Shaping a nanobody against a flavodoxin-like protein

The target is a flavodoxin-like domain-containing protein from Candidatus Kryptonia, and the sequence used here may be just one domain of it.

Target sequence: MKILLAYFSFTGNTEKVSKLILKCLQESGINCDIFKIEPILKLKYLPWLFLSFIPGLPFPVKNLKLLNLGNYDAIILGSPKWSLSCPPVTYFIRFLKSERLKAKSSLRIFLFITYGGFGEDSYIQKLKKNLEECGFNVPIASKFKRSEIKDGKAIEGINKFCSEILLSLSPSHPNISKS

Starting nanobody: DVQLVESGGGLVQAGGSLRVSCAASGRTFSIAVMGWFRQAPGKEREFVAAIYWGDGSKYYADSVKGRFTISRDSAKNTVYLQMNSLKPEDTAVYYCAAFRRGRLGPFWLPSVYNYWGQGTQVTVSS

Predicted complex (target, then binder):
Amino acid sequence: MKILLAYFSFTGNTEKVSKLILKCLQESGINCDIFKIEPILKLKYLPWLFLSFIPGLPFPVKNLKLLNLGNYDAIILGSPKWSLSCPPVTYFIRFLKSERLKAKSSLRIFLFITYGGFGEDSYIQKLKKNLEECGFNVPIASKFKRSEIKDGKAIEGINKFCSEILLSLSPSHPNISKS
Amino acid sequence: DVQLVESGGGLVQAGGSLRVSCAASGRTFSIAVMGWFRQAPGKEREFVAAIYWGDGSKYYADSVKGRFTISRDSAKNTVYLQMNSLKPEDTAVYYCAAFRRGRLGPFWLPSVYNYWGQGTQVTVSS
Repeated sequence: MKILLAYFSFTGNTEKVSKLILKCLQESGINCDIFKIEPILKLKYLPWLFLSFIPGLPFPVKNLKLLNLGNYDAIILGSPKWSLSCPPVTYFIRFLKSERLKAKSSLRIFLFITYGGFGEDSYIQKLKKNLEECGFNVPIASKFKRSEIKDGKAIEGINKFCSEILLSLSPSHPNISKS
Repeated sequence: DVQLVESGGGLVQAGGSLRVSCAASGRTFSIAVMGWFRQAPGKEREFVAAIYWGDGSKYYADSVKGRFTISRDSAKNTVYLQMNSLKPEDTAVYYCAAFRRGRLGPFWLPSVYNYWGQGTQVTVSS
């Protein structure tokens, strides 16, 4: 079993969650590759803020040709919640769509966002729906509040997210089901 | 700094029911998950059921799902395992366990759990 952990992080919160997920997967003996979604240009806060108000705007990302979706049984995709969209993540999702036929038919995407403000529920549901419209199965989508990432309260929820991912993938784990 | 005490084990005929309890004391606010494991003679300790303390989400090994029910009483810091339709293969020592907020790792691995009870014997006769 091989998992791709792909994330975009601007202020470090999505990266913190991703590192905790990686530790949880490593504790379980799961092979995981990391892909940090990096824009071709490093923009500062204000340009990103303005671009985030353009619905569906992609922003090009480095090193996508290094990814072969056929290698993976699952993708864990992490994104900050921005105003209407996160342009580097929009670009990455379009890449996933364009490579859909090379992916395993059993591929599942596990989604998380990091947020500080309002609208997180509609934001994550829109991302989930977008991925599903691209033909992907998205069984689990989770949200982590930035203040709780900083003070450590998010760790329980992150561990639960990791555990549920492992259960979802479990020909290699004990037969355990959520009630 | 957390102590777990199981009770309610015993001898029961196949098809019968039994309820085991686990009372937590000490720094119980630090508990994230409470779970039940069991160990039959000559076998490894295996996962039975778990409950998340915060949102009450419950998980069962497939071998017990539909027969066993985990529940909690947060006012008493107590977790229960109601075991129905018992089979001889359910015979084991049942251990209560808990792991702390901040602990990483999946809830079905015994190595993740910080605190363990002494165990209570459940014997199912044919």

The site on the target combines helical residues from L20 to S28 and from I155 to L167 with a tail of loop and strand, H173 to S179. The nanobody lays its CDR3 loop against the helices, while CDR2 and the adjoining framework run from target E156 to the tail. Residues are numbered sequentially along each chain, without an antibody numbering scheme.

All structures and outcomes here are computed predictions, plausible but untested by experiment. Each round makes one mutation in the baseline, the best design so far.

What does Y59L do in CDR2, where the binder's tyrosine hydrogen bonds to target E164 and rests against L167 and K178? It is predicted to be severely damaging, and the starting design remains the baseline. The mutant cannot be placed reliably on the target, so its contacts are unknown. Leucine has neither the hydroxyl nor the reach of tyrosine, which may be why it fares badly.

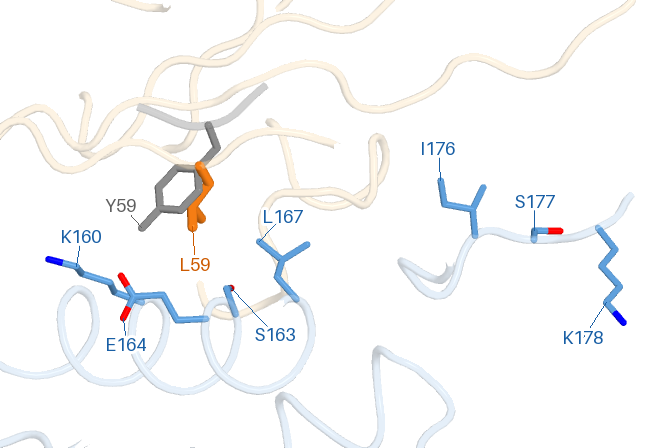
Y59L is shown near target E164, L167 and K178, with the old side chain gray, the new one orange and target residues blue. Here and below, any dashes link polar atoms that lie close in one sampled model; the discussion ignores those that don't recur across predictions.

How does the design respond to Y52D, which replaces a CDR2 ring lying against target E156 and K160? The mutation is predicted to be tolerated, with no real gain, and is not kept. The aspartate only grazes K160. Elsewhere, binder R101 settles against target E156, while binder F107 leaves target I176. The tyrosine appears to be dispensable.

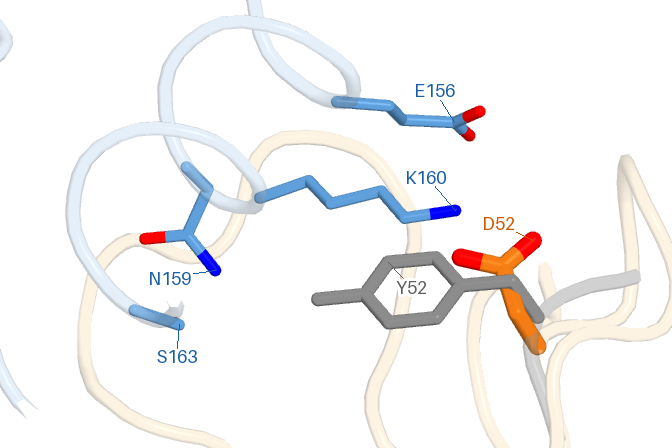
Y52D is shown with target E156, N159, K160 and S163.

What comes of L104I in CDR3, where the leucine touches target L20 and K23? This swap is predicted to be advantageous, and it enters the baseline. Isoleucine keeps both neighbors and also reaches target C24, I155 and N159. The two side chains are equal in size and both nonpolar, so shape is the likely cause: branching closer to the backbone seems to fit better between the helices.

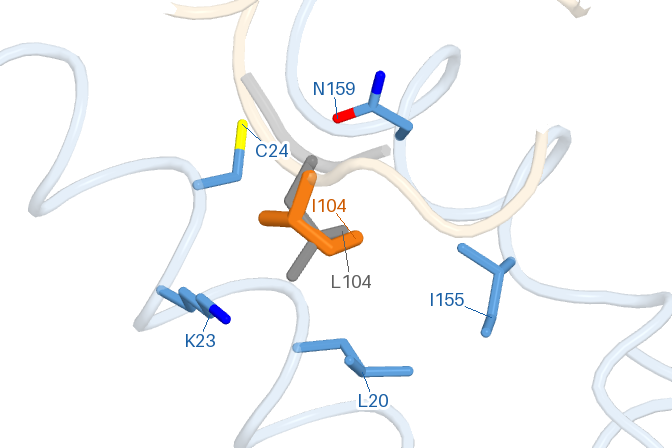
L104I is shown among target L20, K23, C24, I155 and N159.

What happens when I104H puts histidine in place of that isoleucine, among target L20, K23, C24, I155 and N159? The change is predicted to be highly damaging, so I104 stays. No dependable binding arrangement emerges for the mutant. A flat, polar ring is probably a poor match for this largely nonpolar patch.

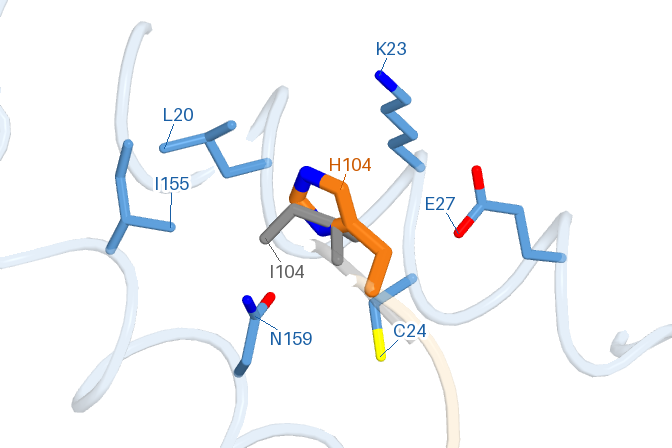
I104H is shown with target L20, K23, C24, E27, I155 and N159.

How does W108F fare, given that the binder's tryptophan spreads over target S163, L166, L167, H173, P174 and I176? The smaller ring is predicted to be advantageous and joins I104 in the baseline. Phenylalanine gives up H173 and P174 but holds the rest. Binder R103 gains a salt bridge to target E27 and a backbone hydrogen bond to target N159, and binder P106 meets target C24, although binder F107 loses target I176. Less bulk may let CDR3 seat itself better on the helices.

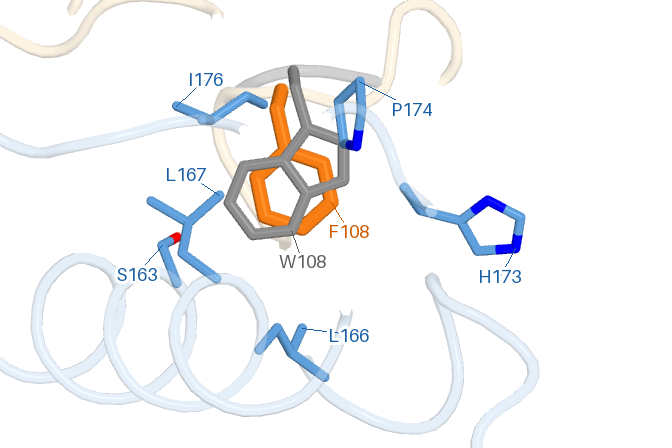
W108F is shown against target S163, L166, L167, H173, P174 and I176.

What is the effect of I104F, now that the binder's isoleucine sits against target L20, K23, C24 and N159? It is predicted to be strongly damaging and is discarded. The ring trades K23 for target I155 and I158, but binder R103 loses its salt bridge to target E27, and binder L109 parts from target S28. The larger side chain probably finds its own contacts at the expense of its neighbors in the loop.

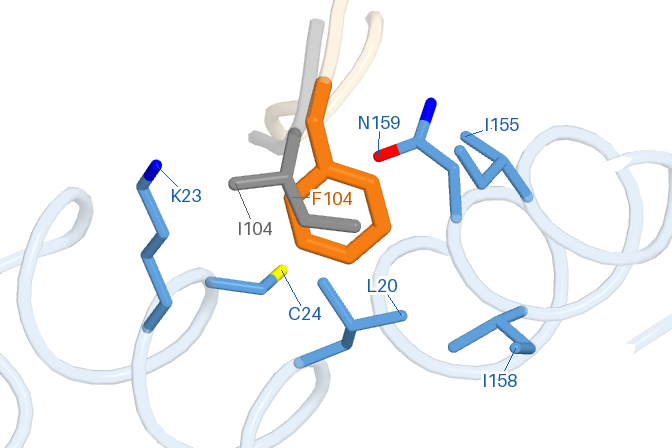
I104F is shown among target L20, K23, C24, I155, I158 and N159.

What does Y59L do on the present baseline, where the tyrosine hydrogen bonds to target E164 and lies along both E164 and K178? It is again predicted to be damaging, though less drastically, and Y59 is retained. Leucine touches target L167, but the bond to E164 is gone. The nanobody shifts, bringing its D62 against target P171 and separating its R103 from target E27. This suggests that Y59 helps position the whole binder.

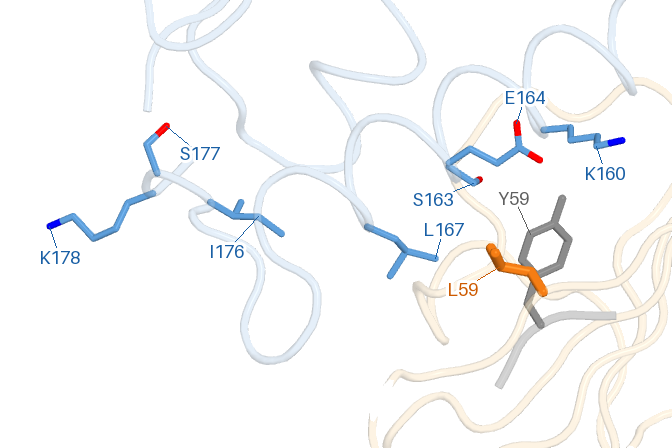
Y59L is shown with target residues including E164, L167 and K178.

What follows from G105V, at a CDR3 glycine whose backbone hydrogen bonds to target N159? Valine is predicted to be very damaging, leaving the baseline unchanged. It keeps that bond and touches target E27, and binder Y52 gains a hydrogen bond to N159. However, binder R103 loses its links to both E27 and N159, and binder I104 slips off target K23. A side chain here likely crowds E27 or distorts the loop.

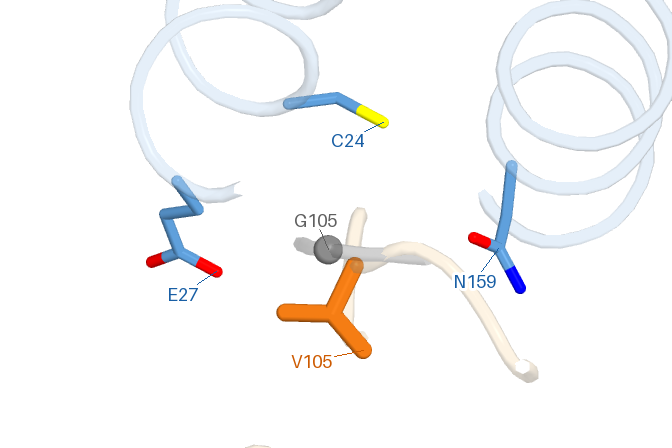
G105V is shown beside target C24, E27 and N159.

What about Y52F, which removes the hydroxyl from a binder ring now resting on target K160? The mutation is predicted to be advantageous and is carried forward with I104 and F108. Phenylalanine contacts target E156 as well as K160. In CDR3, I104 reaches target I158 and P106 reaches target E27. A wholly nonpolar ring may lie more comfortably along the carbon stems of E156 and K160.

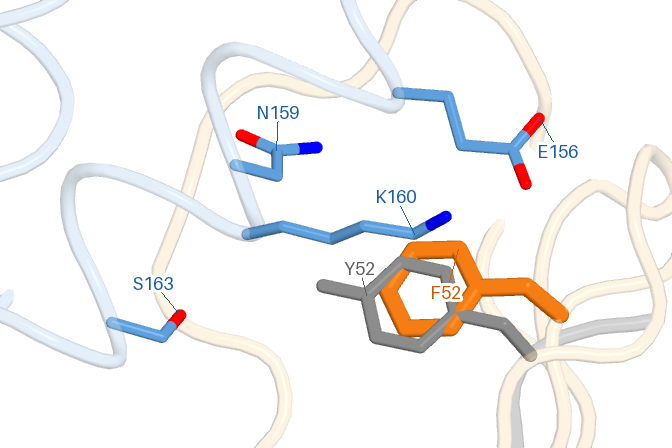
Y52F is shown with target E156, N159, K160 and S163.

How does I104W turn out, with the binder's isoleucine currently touching target L20, K23, C24 and I158? Tryptophan is predicted to be severely damaging, and the baseline keeps isoleucine. The new ring contacts target L20, C24, I155 and N159 and hydrogen bonds to E27. Meanwhile, binder R103 loses its salt bridge to E27, and binder P106 comes away from C24 and E27. As with phenylalanine here, the bulk seems to unseat the surrounding loop.

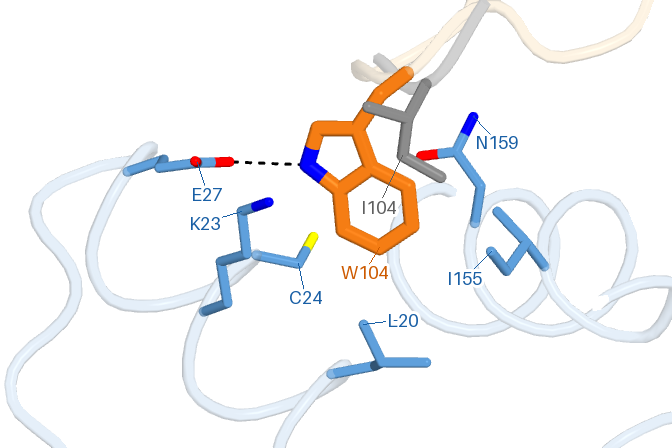
I104W is shown near target L20, C24, E27, I155 and N159, with the old binder laid onto the new pose.

What does G54P bring to CDR2, where the glycine only brushes target E156? Proline is predicted to be damaging and is not adopted. It makes no consistent contact with the target, and so small a change in contacts does not explain the result. One possibility is that the loop needs a backbone shape that glycine allows and proline does not.

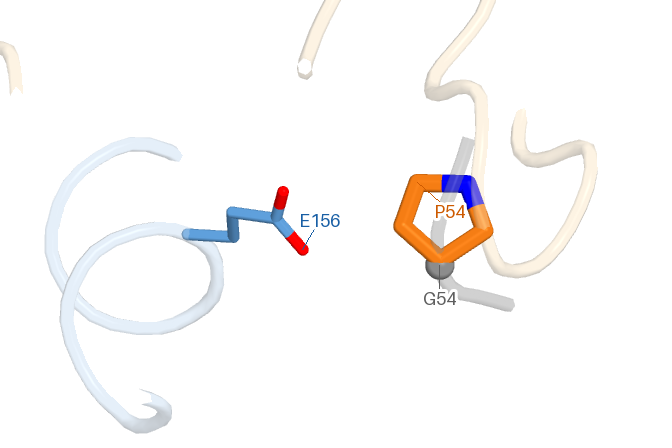
G54P is shown near target E156.

How does F52H compare with the baseline, whose phenylalanine lies against target E156 and K160? Histidine is predicted to be damaging, so F52 remains. The new ring keeps only K160. Binder Y59 gains target L167, and binder I104 exchanges target I158 for I155 and N159, but binder R103 loses its bonds to target E27 and N159. Since tyrosine also trails phenylalanine, and aspartate only matches tyrosine, this position appears to prefer a nonpolar side chain.

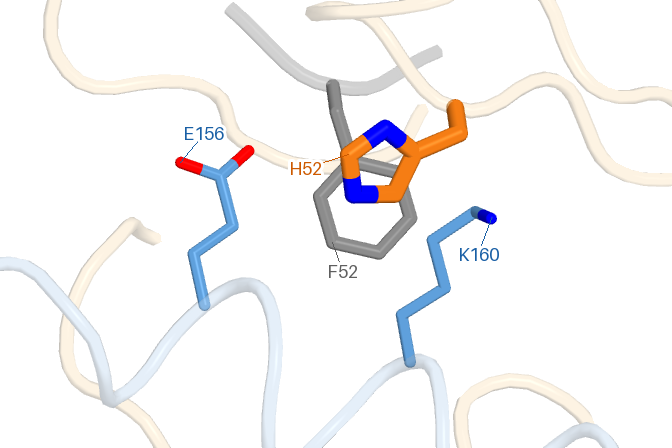
F52H is shown with target E156 and K160.

What happens when F108Y adds a hydroxyl to the binder ring that contacts target S163, L166, L167 and I176? The addition is predicted to be damaging and is dropped. Tyrosine loses L166 and picks up target H173, while binder P106 loses target E27. Tyrosine and tryptophan are both larger than phenylalanine and both carry a polar group, and either feature may hinder a close fit.

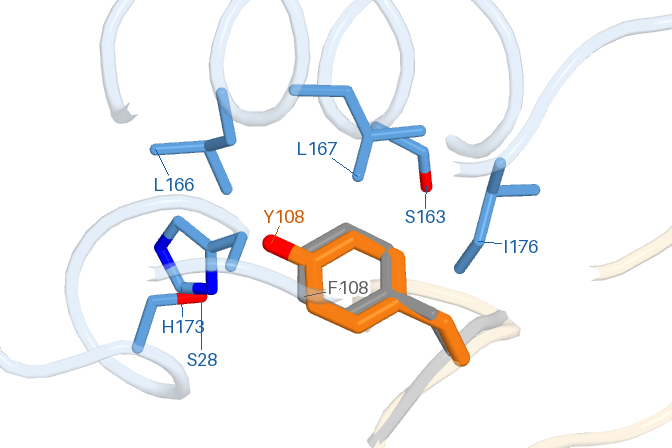
F108Y is shown among target S28, S163, L166, L167, H173 and I176.

What is the result of L109I, at a CDR3 leucine that leans on target E27 and S28? Isoleucine is predicted to be tolerated, but it offers no clear benefit and the baseline stands. It only skims those same residues, which suggests that close packing here contributes little.

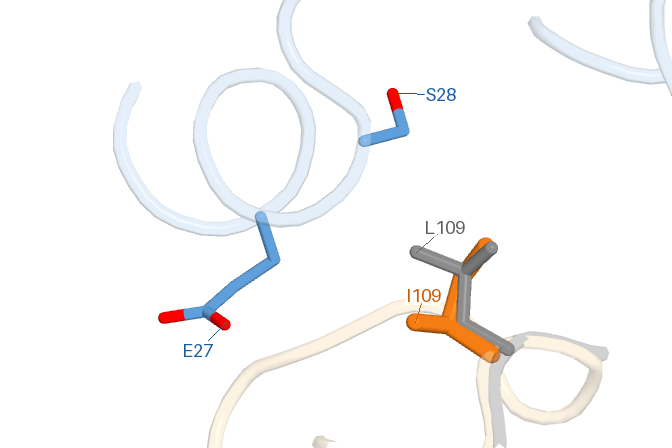
L109I is shown beside target E27 and S28.

How does G102T fare, at a CDR3 glycine in faint contact with target I155? The mutation is predicted to be tolerated, leaving the design about level, and it is not taken up. Threonine's contact with I155 is just as faint. This position probably has room for a small side chain but little for it to grip.

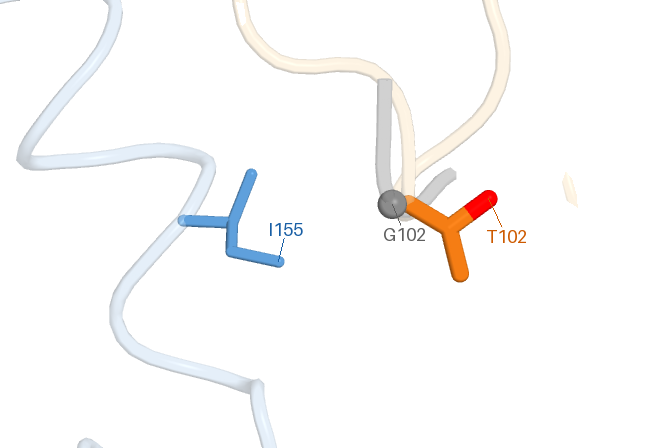
G102T is shown near target I155.

The best design overall carries Y52F, L104I and W108F, a combination predicted to be strongly advantageous over the start. Its interface is modelled with confidence.

Final nanobody: DVQLVESGGGLVQAGGSLRVSCAASGRTFSIAVMGWFRQAPGKEREFVAAIFWGDGSKYYADSVKGRFTISRDSAKNTVYLQMNSLKPEDTAVYYCAAFRRGRIGPFFLPSVYNYWGQGTQVTVSS

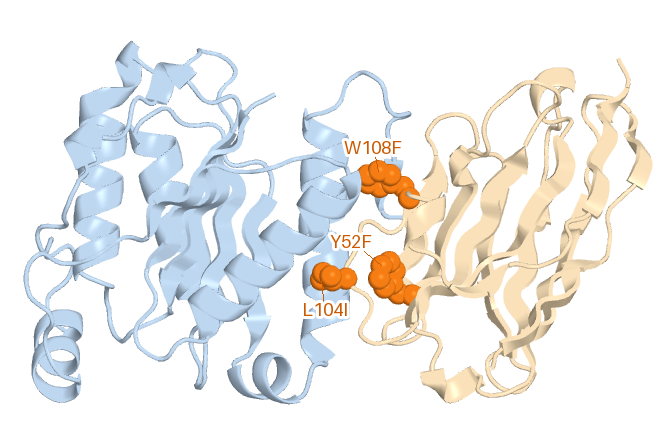
The final complex is shown with the target pale blue, the binder pale orange and the side chains changed by Y52F, L104I and W108F as orange spheres.

What, then, does this target want from a binder? In CDR3, the predictions favor compact nonpolar side chains: isoleucine at 104 against target L20, K23, C24 and I158, and phenylalanine at 108 against target S163, L166, L167 and I176. They also favor glycine at 105 and a loop that lets binder R103 pair with target E27, a salt bridge that many of the damaging mutations lose.

In CDR2, they favor phenylalanine at 52, over target E156 and K160, and tyrosine at 59, bonded to target E164. Binder D55 and S57 engage target K160, and binder K58, Y60 and D62 pair backbone to backbone with target S179, S177 and N175. These contacts appear in both the starting and final models, though no round tests them directly.

Binder positions 102 and 109 accept the modest changes tried. The predictions argue against aromatic rings at 104, valine at 105, proline at 54, leucine at 59 and rings bearing polar groups at 52 or 108. Above all, they favor side chains that fit their own patch while leaving the rest of CDR3 seated on the helices.